Target, a C_GCAxxG_C_C family protein from Bacteroidota: MINHDRASNALQMLKSGYNCAQSVLGTFEELISEDNRQAINIASGFGGGMGRLQLTCGALTGAYMVIGLHCSTTVTDEATRKAKARELIQQITLQFSEKHHATSCSELLGQNLNTQEGREAVADQGLTAAVCIPCVYDAVELLQQMGIGC

Starting minibinder, 71 residues: HGSRDEEEFEEKWEIFKDFFEDFMEKEEEQQDNDDDDDDGQKQQKSKKSKEERKKRIYAAYKRRRLKRRAA

Predicted starting complex, target first:
């Protein structure tokens, strides 16, 4: 069963100024425990495809952090934990790519954030909204479909 | 197969459209409140272009969401 409340909360975090990774991670509060702010701060640099390098989309890197936390609470053997996390990361990345046709910020936006022209094109065309909002929403839904946060 | 993708697209659009509108309103308010120190030479947008921007966002979203499935 898909519960849209968590994904909608991630969009509210994005609207409040958090980057995509922070927004996905921050909605899985039960995995973050009492250090919610510290977890969110760890994700601070993962927007713009990690430091604006425009590599892996922040919605995905946020989802990877959620997967790591999930595995740390459900698997105690370290080697098994790492193998499971790797498997889930590969799975969500494939599913994300099938929905969005790419996994990198540069391919998803189609613009170079490291040039003034690219930043202006993103703002003028509303690409943050058209690309990043669905990516964040869908990353949270994919995590839930995998049984995380249910 | 492709029909289901279109149904999912429409359902997601209904969820996203209100958020898109809120996001656009925040961007416009920020521009208006920045009143200026440099005289509004910055990327100030006409308020009536808001509806045109919304249409461009819908088109960009639709193209990106349905493109791969159509192939």
């Amino acid at each position: 069963m898909i519960n849209h409340d968590r994904a909608s909360n991630a969009l509210q975090m994005l609207k409040s100024g958090y980057n995509c990774a922070q927004s996905v991670l921050g909605t899985f509060e039960e995995l973050i425990s009492e250090d919610n702010r510290q977890a969110i701060n760890i994700a601070s640099g993962f927007g713009g495809g990690m430091g604006r390098l425009q590599l892996t989309c922040g919605a995905l890197t946020g989802a990877y952090m959620v997967i790591g936390l999930h595995c740390s609470t459900t698997v105690t053997d370290e080697a098994t934990r790492k193998a499971k996390a790797r498997e889930l990361i590969q799975q969500i990345t494939l599913q994300f790519s099938e929905k969005h046709h790419a996994t990198s910020c540069s391919e998803l936006l189609g613009q170079n954030l490291n040039t003034q022209e690219g930043r202006e094109a993103v703002a003028d065309q509303g690409l943050t909204a058209a690309v990043c909002i669905p990516c964040v929403y869908d990353a949270v839904e994919l995590l839930q479909q995998m049984g995380i946060g249910c | 197969h492709g029909s289901r993708d279109e149904e999912e697209f429409e359902e997601k659009w209904e969820i996203f459209k209100d958020f898109f509108e809120d996001f656009m309103e925040k961007e416009e308010e920020q521009q208006d409140n920045d009143d200026d120190d440099d005289d509004g030479q910055k990327q100030q947008k006409s308020k009536k272009s808001k509806e045109e921007r919304k249409k461009r966002i819908y088109a960009a979203y639709k193209r990106r969401r349905l493109k791969r499935r159509a192939a």

The site was mostly helical. It comprised target residues L11 to G17, K99 to A102, E107 to G110 and V122 to D138, and mixed nonpolar and charged side chains. All structures and binding effects described here were computed, and none was measured. Each mutant was compared with the reference, the best design up to that point. The first reference was the starting binder, which the model could not place reliably on the target.

## Mutant 1

Replacing Y with F at position 61 and R with S at position 68, both in the binder's second helix, left predicted affinity about the same. The mutant was no more reliably placed than the starting binder, so there were no contacts to interpret. Neither replacement was kept.

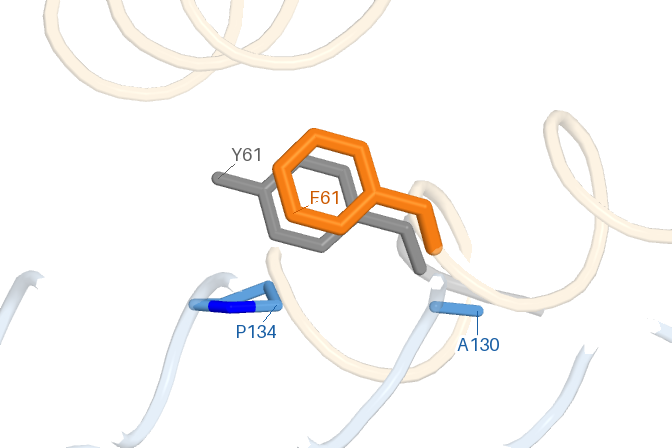
Y to F at position 61 near target A130 and P134, with the old side chain in gray, the new one in orange and target residues in blue. Dashes in these pictures mark polar contacts in a single prediction; only those that persist from model to model count as bonds in the text.

## Mutant 2

With K to Y at position 12 and R to K at position 56, predicted affinity rose, and a defined binding mode appeared. Binder Y12, in the first helix, lay against target P134, Y137 and D138 and hydrogen-bonded to D138. Binder K56, in the second, touched target Q125 and hydrogen-bonded to the D124 backbone. Tyrosine plausibly suited its patch by offering a ring for packing and a hydroxyl for the carboxylate, although neither replacement was tested alone. This mutant became the reference.

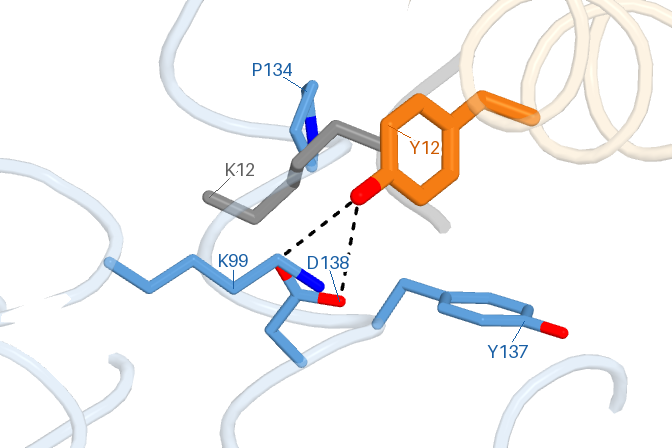
K to Y at position 12, with target K99, P134, Y137 and D138.

## Mutant 3

E to K at position 51 made no appreciable difference to predicted affinity. Neither side chain at this second-helix position made lasting contact with the target, which probably explained why a charge reversal mattered so little. The reference was retained.

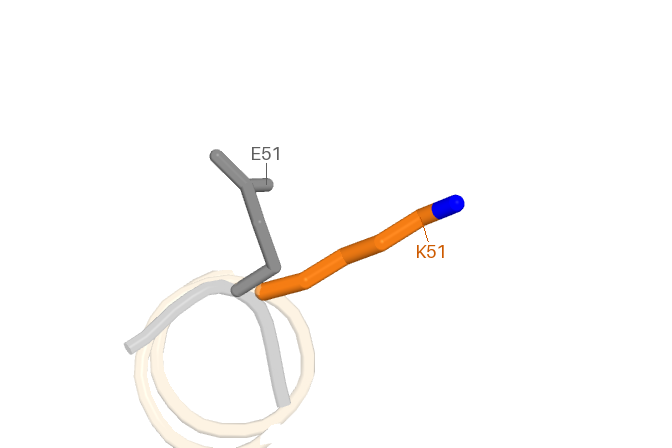
E to K at position 51, with no target residue near enough to be drawn.

## Mutant 4

Predicted affinity held roughly steady after F to Y at position 19 and E to D at position 27, both in the first helix. Binder F19 had rested on target K15 and I133, whereas Y19 met S8, L11 and Q12, and binder F23 gained contact with I133. The shorter D27 gave up a marginal contact with target A123. Packing seemed to have been redistributed without net benefit, and the pair was dropped.

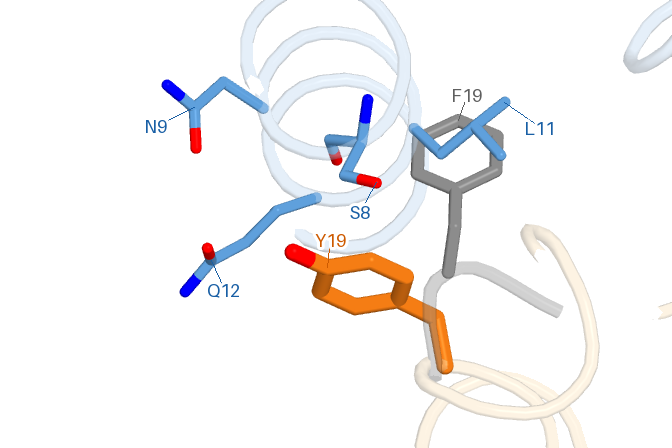
F to Y at position 19, with target S8, N9, L11 and Q12.

## Mutant 5

Carrying F to H at position 19 and R to K at position 64, this mutant was less likely to bind, by the model, and could no longer be placed reliably. In the reference, binder F19 contacted target K15 and I133, while binder R64 hydrogen-bonded to the backbone of target E107 and L108 and lay along L109, L127 and V131. Lysine may have been unable to bridge backbone carbonyls as arginine's broad guanidinium group can, but the histidine could also have been responsible. Both were discarded.

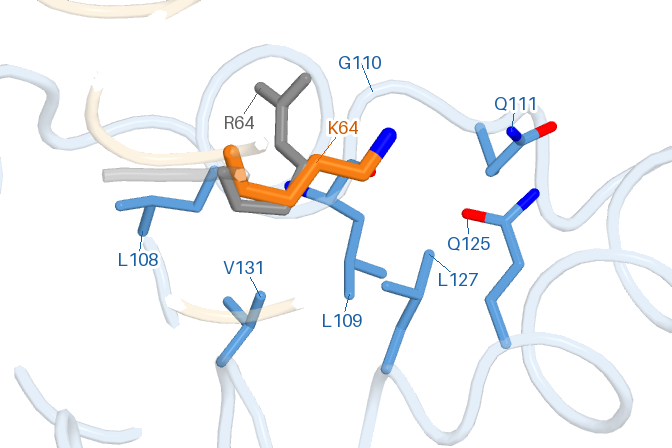
R to K at position 64, with target L108, L109, G110, Q125, L127 and V131.

## Mutant 6

Predicted affinity was higher with I to L at position 15 and R to N at position 68. Binder L15 contacted target Y137 as isoleucine had, and the neighboring binder F16 now did so too. Binder R68 had touched target H101 and L108 and hydrogen-bonded to the H100 and L108 backbone. The shorter N68 stayed against H101 and bonded to the E107 backbone instead. Either the added packing or the relocated hydrogen bond could have helped. Both replacements were carried forward.

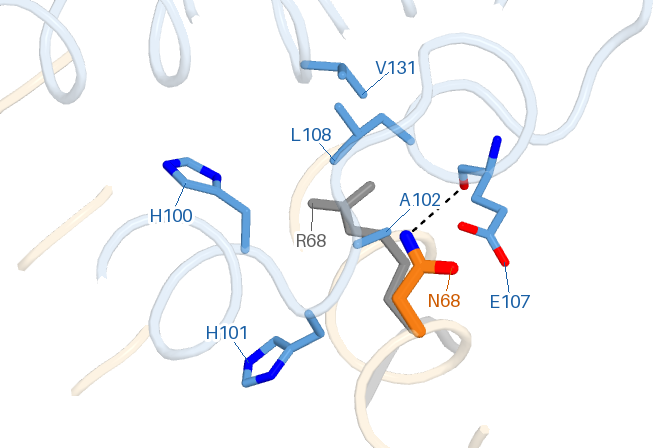
R to N at position 68, with target H100, H101, A102, E107 and L108.

## Mutant 7

The single replacement of F to D at position 19 raised predicted affinity. In the current reference, binder F19 only grazed target L11, K15 and I133. D19 packed against L11 and formed a salt bridge with K15, suggesting that a charge partner for this lysine was worth more than a loosely seated ring. Elsewhere, binder L15 reached target H4, binder F23 reached K15, and binder R65 hydrogen-bonded to H100. The mutant became the reference.

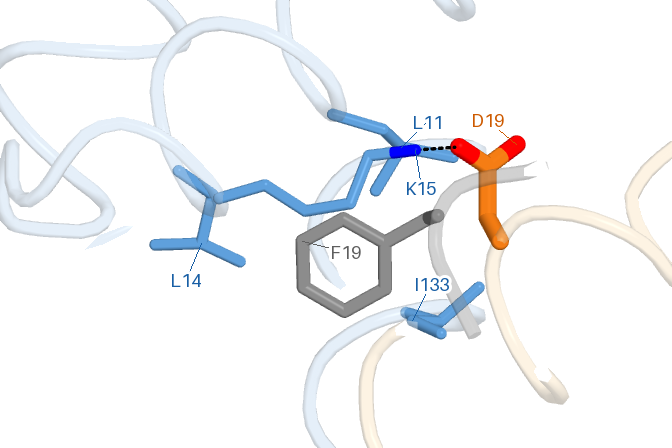
F to D at position 19, with target L11, L14, K15 and I133.

## Mutant 8

F to L at position 16 together with F to M at position 23 made the design more likely to bind, by the model. Binder L16 kept the ring's contacts with target L11 and Y137 but not S8. Binder M23 kept those with L14, K15, T128 and I133 and added A129. Flexible methionine may have fitted this largely nonpolar surface better than a rigid ring, though its share of the gain was not isolated. Contacts of binder L15 with target H4, Y61 with P134 and R65 with H100 lapsed. Both replacements were adopted.

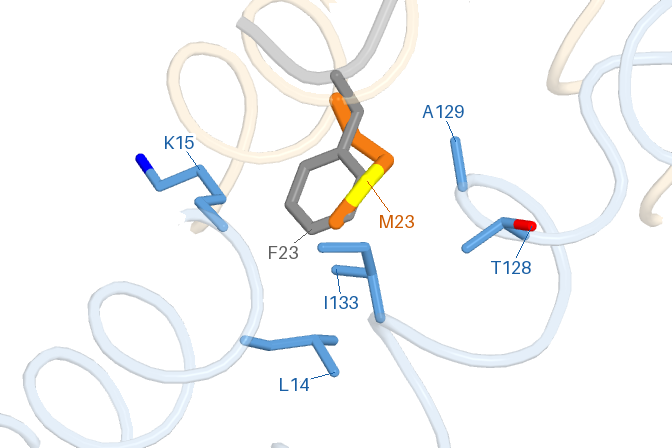
F to M at position 23, with target L14, K15, T128, A129 and I133.

## Mutant 9

Predicted affinity fell with I to V at position 57 and N to Q at position 68. Binder I57, in the second helix, had covered target A129 and A130, but the smaller valine reached only A130. Binder Q68 left target H101 and the E107 backbone to touch L108 and bond to its backbone. Nearby, binder R65 traded its hydrogen bond to the target K99 backbone for one to H100. This mutant alone could not apportion the loss, and the reference stood.

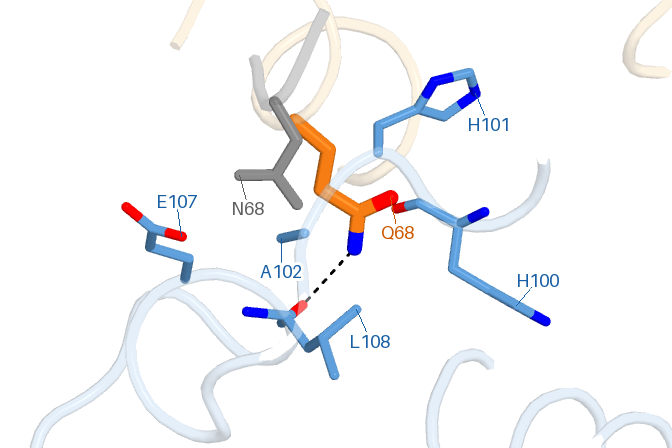
N to Q at position 68, with target H100, H101, A102, E107 and L108.

## Mutant 10

M to Q at position 23, combined with N to H at position 68, gave much lower predicted affinity. Binder Q23 held none of methionine's contacts with the target, and binder H68 touched target H101 without bonding to E107. The salt bridge from binder D19 to target K15 and the hydrogen bond from binder E27 to target T128 also disappeared. A polar amide on a nonpolar patch may have loosened the first helix, although H68 could have contributed. Neither was kept.

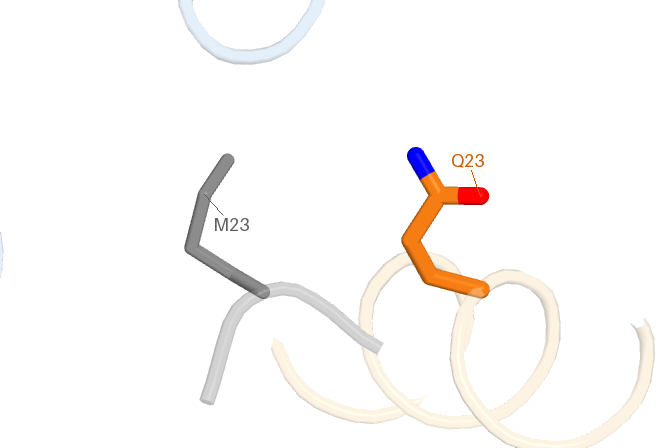
M to Q at position 23, with no target residue near enough to be drawn.

## Mutant 11

On its own, N to Q at position 68 lowered predicted affinity. Binder Q68 again moved from target H101 and E107 to L108, and binder R65 again lost the target K99 backbone. New hydrogen bonds from binder R64, R65 and R69 to the target's L109 backbone, H100 and H101, respectively, did not compensate. One extra methylene apparently carried the amide past its preferred partner, so N68 was retained.

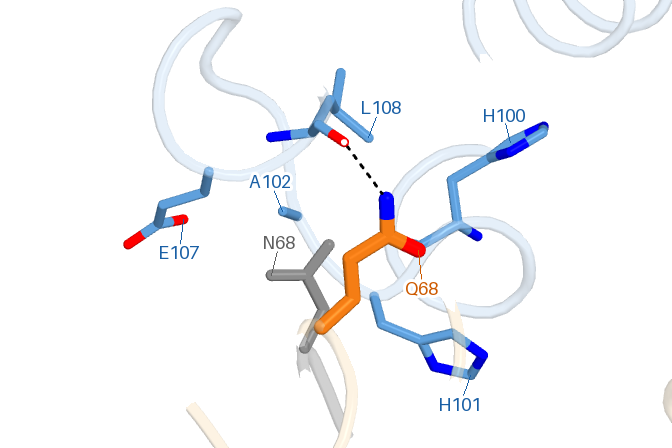
N to Q at position 68 as a single replacement, with target H100, H101, E107 and L108.

## Mutant 12

Tested alone, I to V at position 57 left predicted affinity essentially unchanged. Binder V57 kept target A130 and lost A129, while binder R65 gained a hydrogen bond to target H100. The A129 contact therefore seemed dispensable here, and the decline in mutant 9 was better attributed to Q68. The reference kept I57.

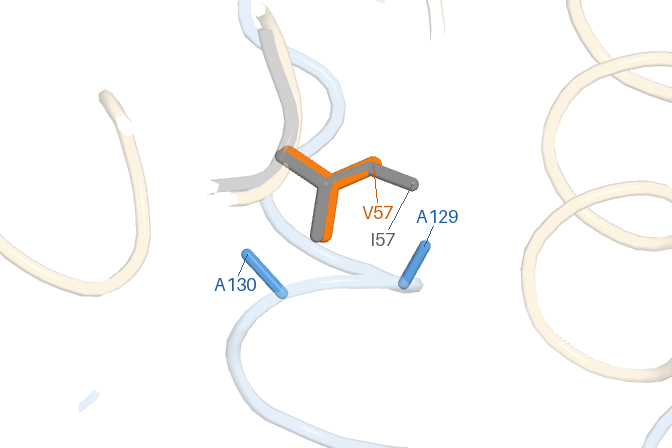
I to V at position 57, with target A129 and A130.

## Mutant 13

R to E at position 4 and Q to A at position 30 had little effect on predicted affinity. Neither first-helix position engaged the target consistently, before or after, and the replacements were not carried forward.

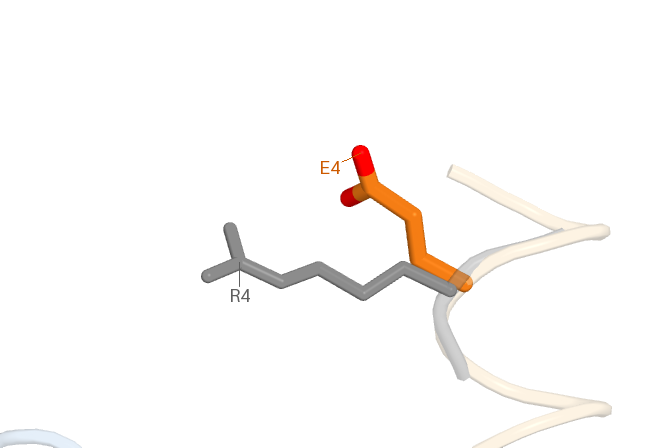
R to E at position 4, with no target residue near enough to be drawn.

## Mutant 14

With F to Y at position 20 and Y to H at position 61, the design was far less likely to bind, by the model, and had no dependable placement. Binder F20 had sat on target A129, I133 and P134, whereas binder Y61 only brushed A130. A hydroxyl forced against that nonpolar patch was a plausible cause, but the replacements were not separated. The reference was unchanged.

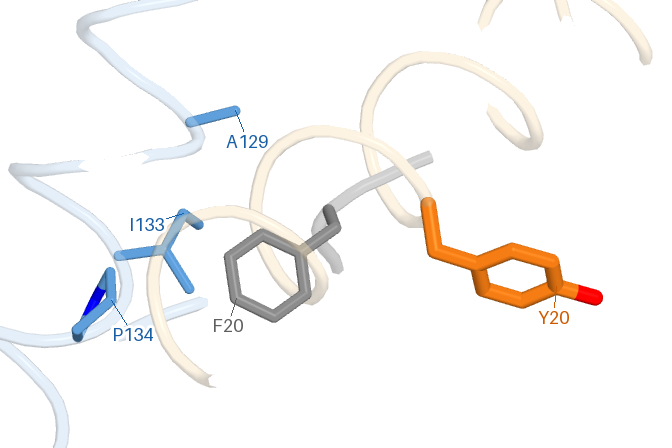
F to Y at position 20, with target A129, I133 and P134.

## Mutant 15

Predicted affinity fell sharply after K to I at position 26 and N to Q at position 68. Binder I26 touched target K15 but could not reproduce lysine's hydrogen bond to its backbone, and binder Q68 touched target H101 without bonding to E107. First-helix packing also shifted, with binder Y12 leaving target P134, L16 leaving L11 and M24 leaving G126. Because Q68 alone had cost less, I26 probably added to the loss. Both were rejected.

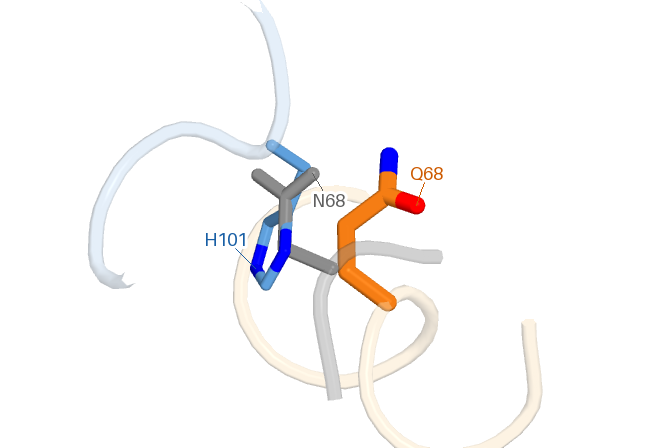
N to Q at position 68, with target H101.

## Mutant 16

For F to L at position 20 with R to T at position 69, predicted affinity was much lower. Binder L20 retained target A129 and I133 but no longer reached P134. Binder T69 contacted target H101 as arginine had, and binder R65 gained a hydrogen bond to it. The lost packing on proline was the clearest structural cost, though removing the charge at position 69 may also have mattered. The pair was dropped.

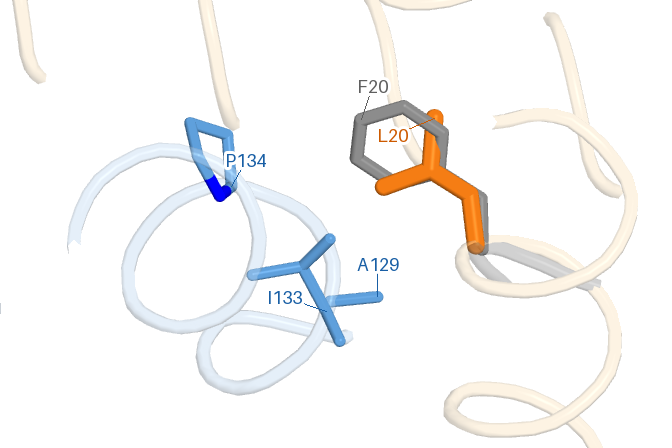
F to L at position 20, with target A129, I133 and P134.

## Mutant 17

D to G at position 36 and Q to A at position 44 left predicted affinity where it was. These binder positions, in the connecting loop and second helix respectively, made no persistent target contact in either form. The reference stayed in place.

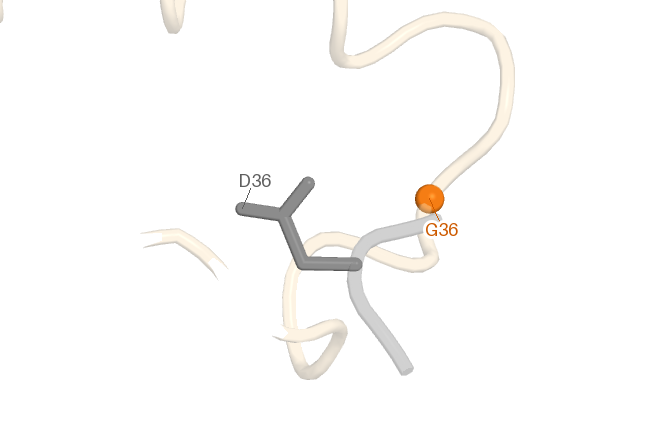
D to G at position 36, with no target residue near enough to be drawn.

## Final design

Mutant 8 was the best overall, with a confidently modelled interface and far higher predicted affinity than the starting binder. It carried the replacements Y12, L15, L16, D19, M23, K56 and N68.

Final sequence: HGSRDEEEFEEYWELLKDDFEDMMEKEEEQQDNDDDDDDGQKQQKSKKSKEERKKKIYAAYKRRRLKNRAA

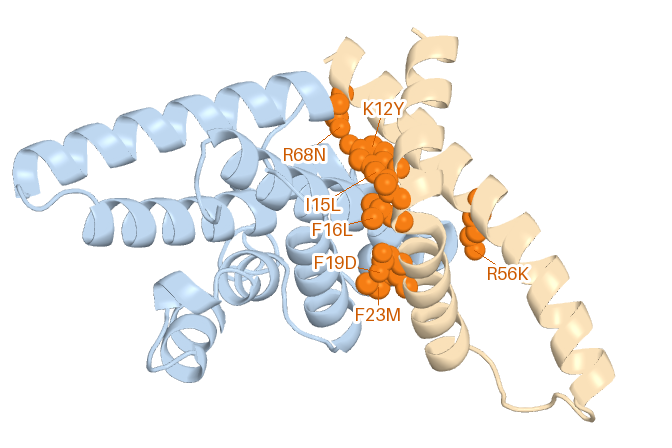
The final complex, with the target in pale blue, the binder in pale orange and side chains that differ from the start as orange spheres.

The predictions favored a nonpolar face on the binder's first helix: F20 on target A129, I133 and P134, M23 between L14 and I133, and L16 on L11 and Y137. Polar groups bordered it, with binder Y12 bonding to target D138, the acidic D19 and D22 pairing with K15, K26 bonding to the K15 backbone, and E27 to T128.

On the second helix, they favored hydrogen-bond donors that reached the target backbone: binder K56 to D124, R64 to E107 and L108, R65 to K99, and the short N68 to E107. Binder position 57 accepted isoleucine or valine against target A130, while positions 4, 30, 36, 44 and 51 offered nothing with the replacements tried.

The clearest single preferences were for aspartate over phenylalanine at binder position 19 and against lengthening N68 to glutamine. On the weaker evidence of paired replacements, the predictions also disfavored a hydroxylated or smaller side chain at 20, a polar one at 23, a nonpolar one at 26 and lysine at 64.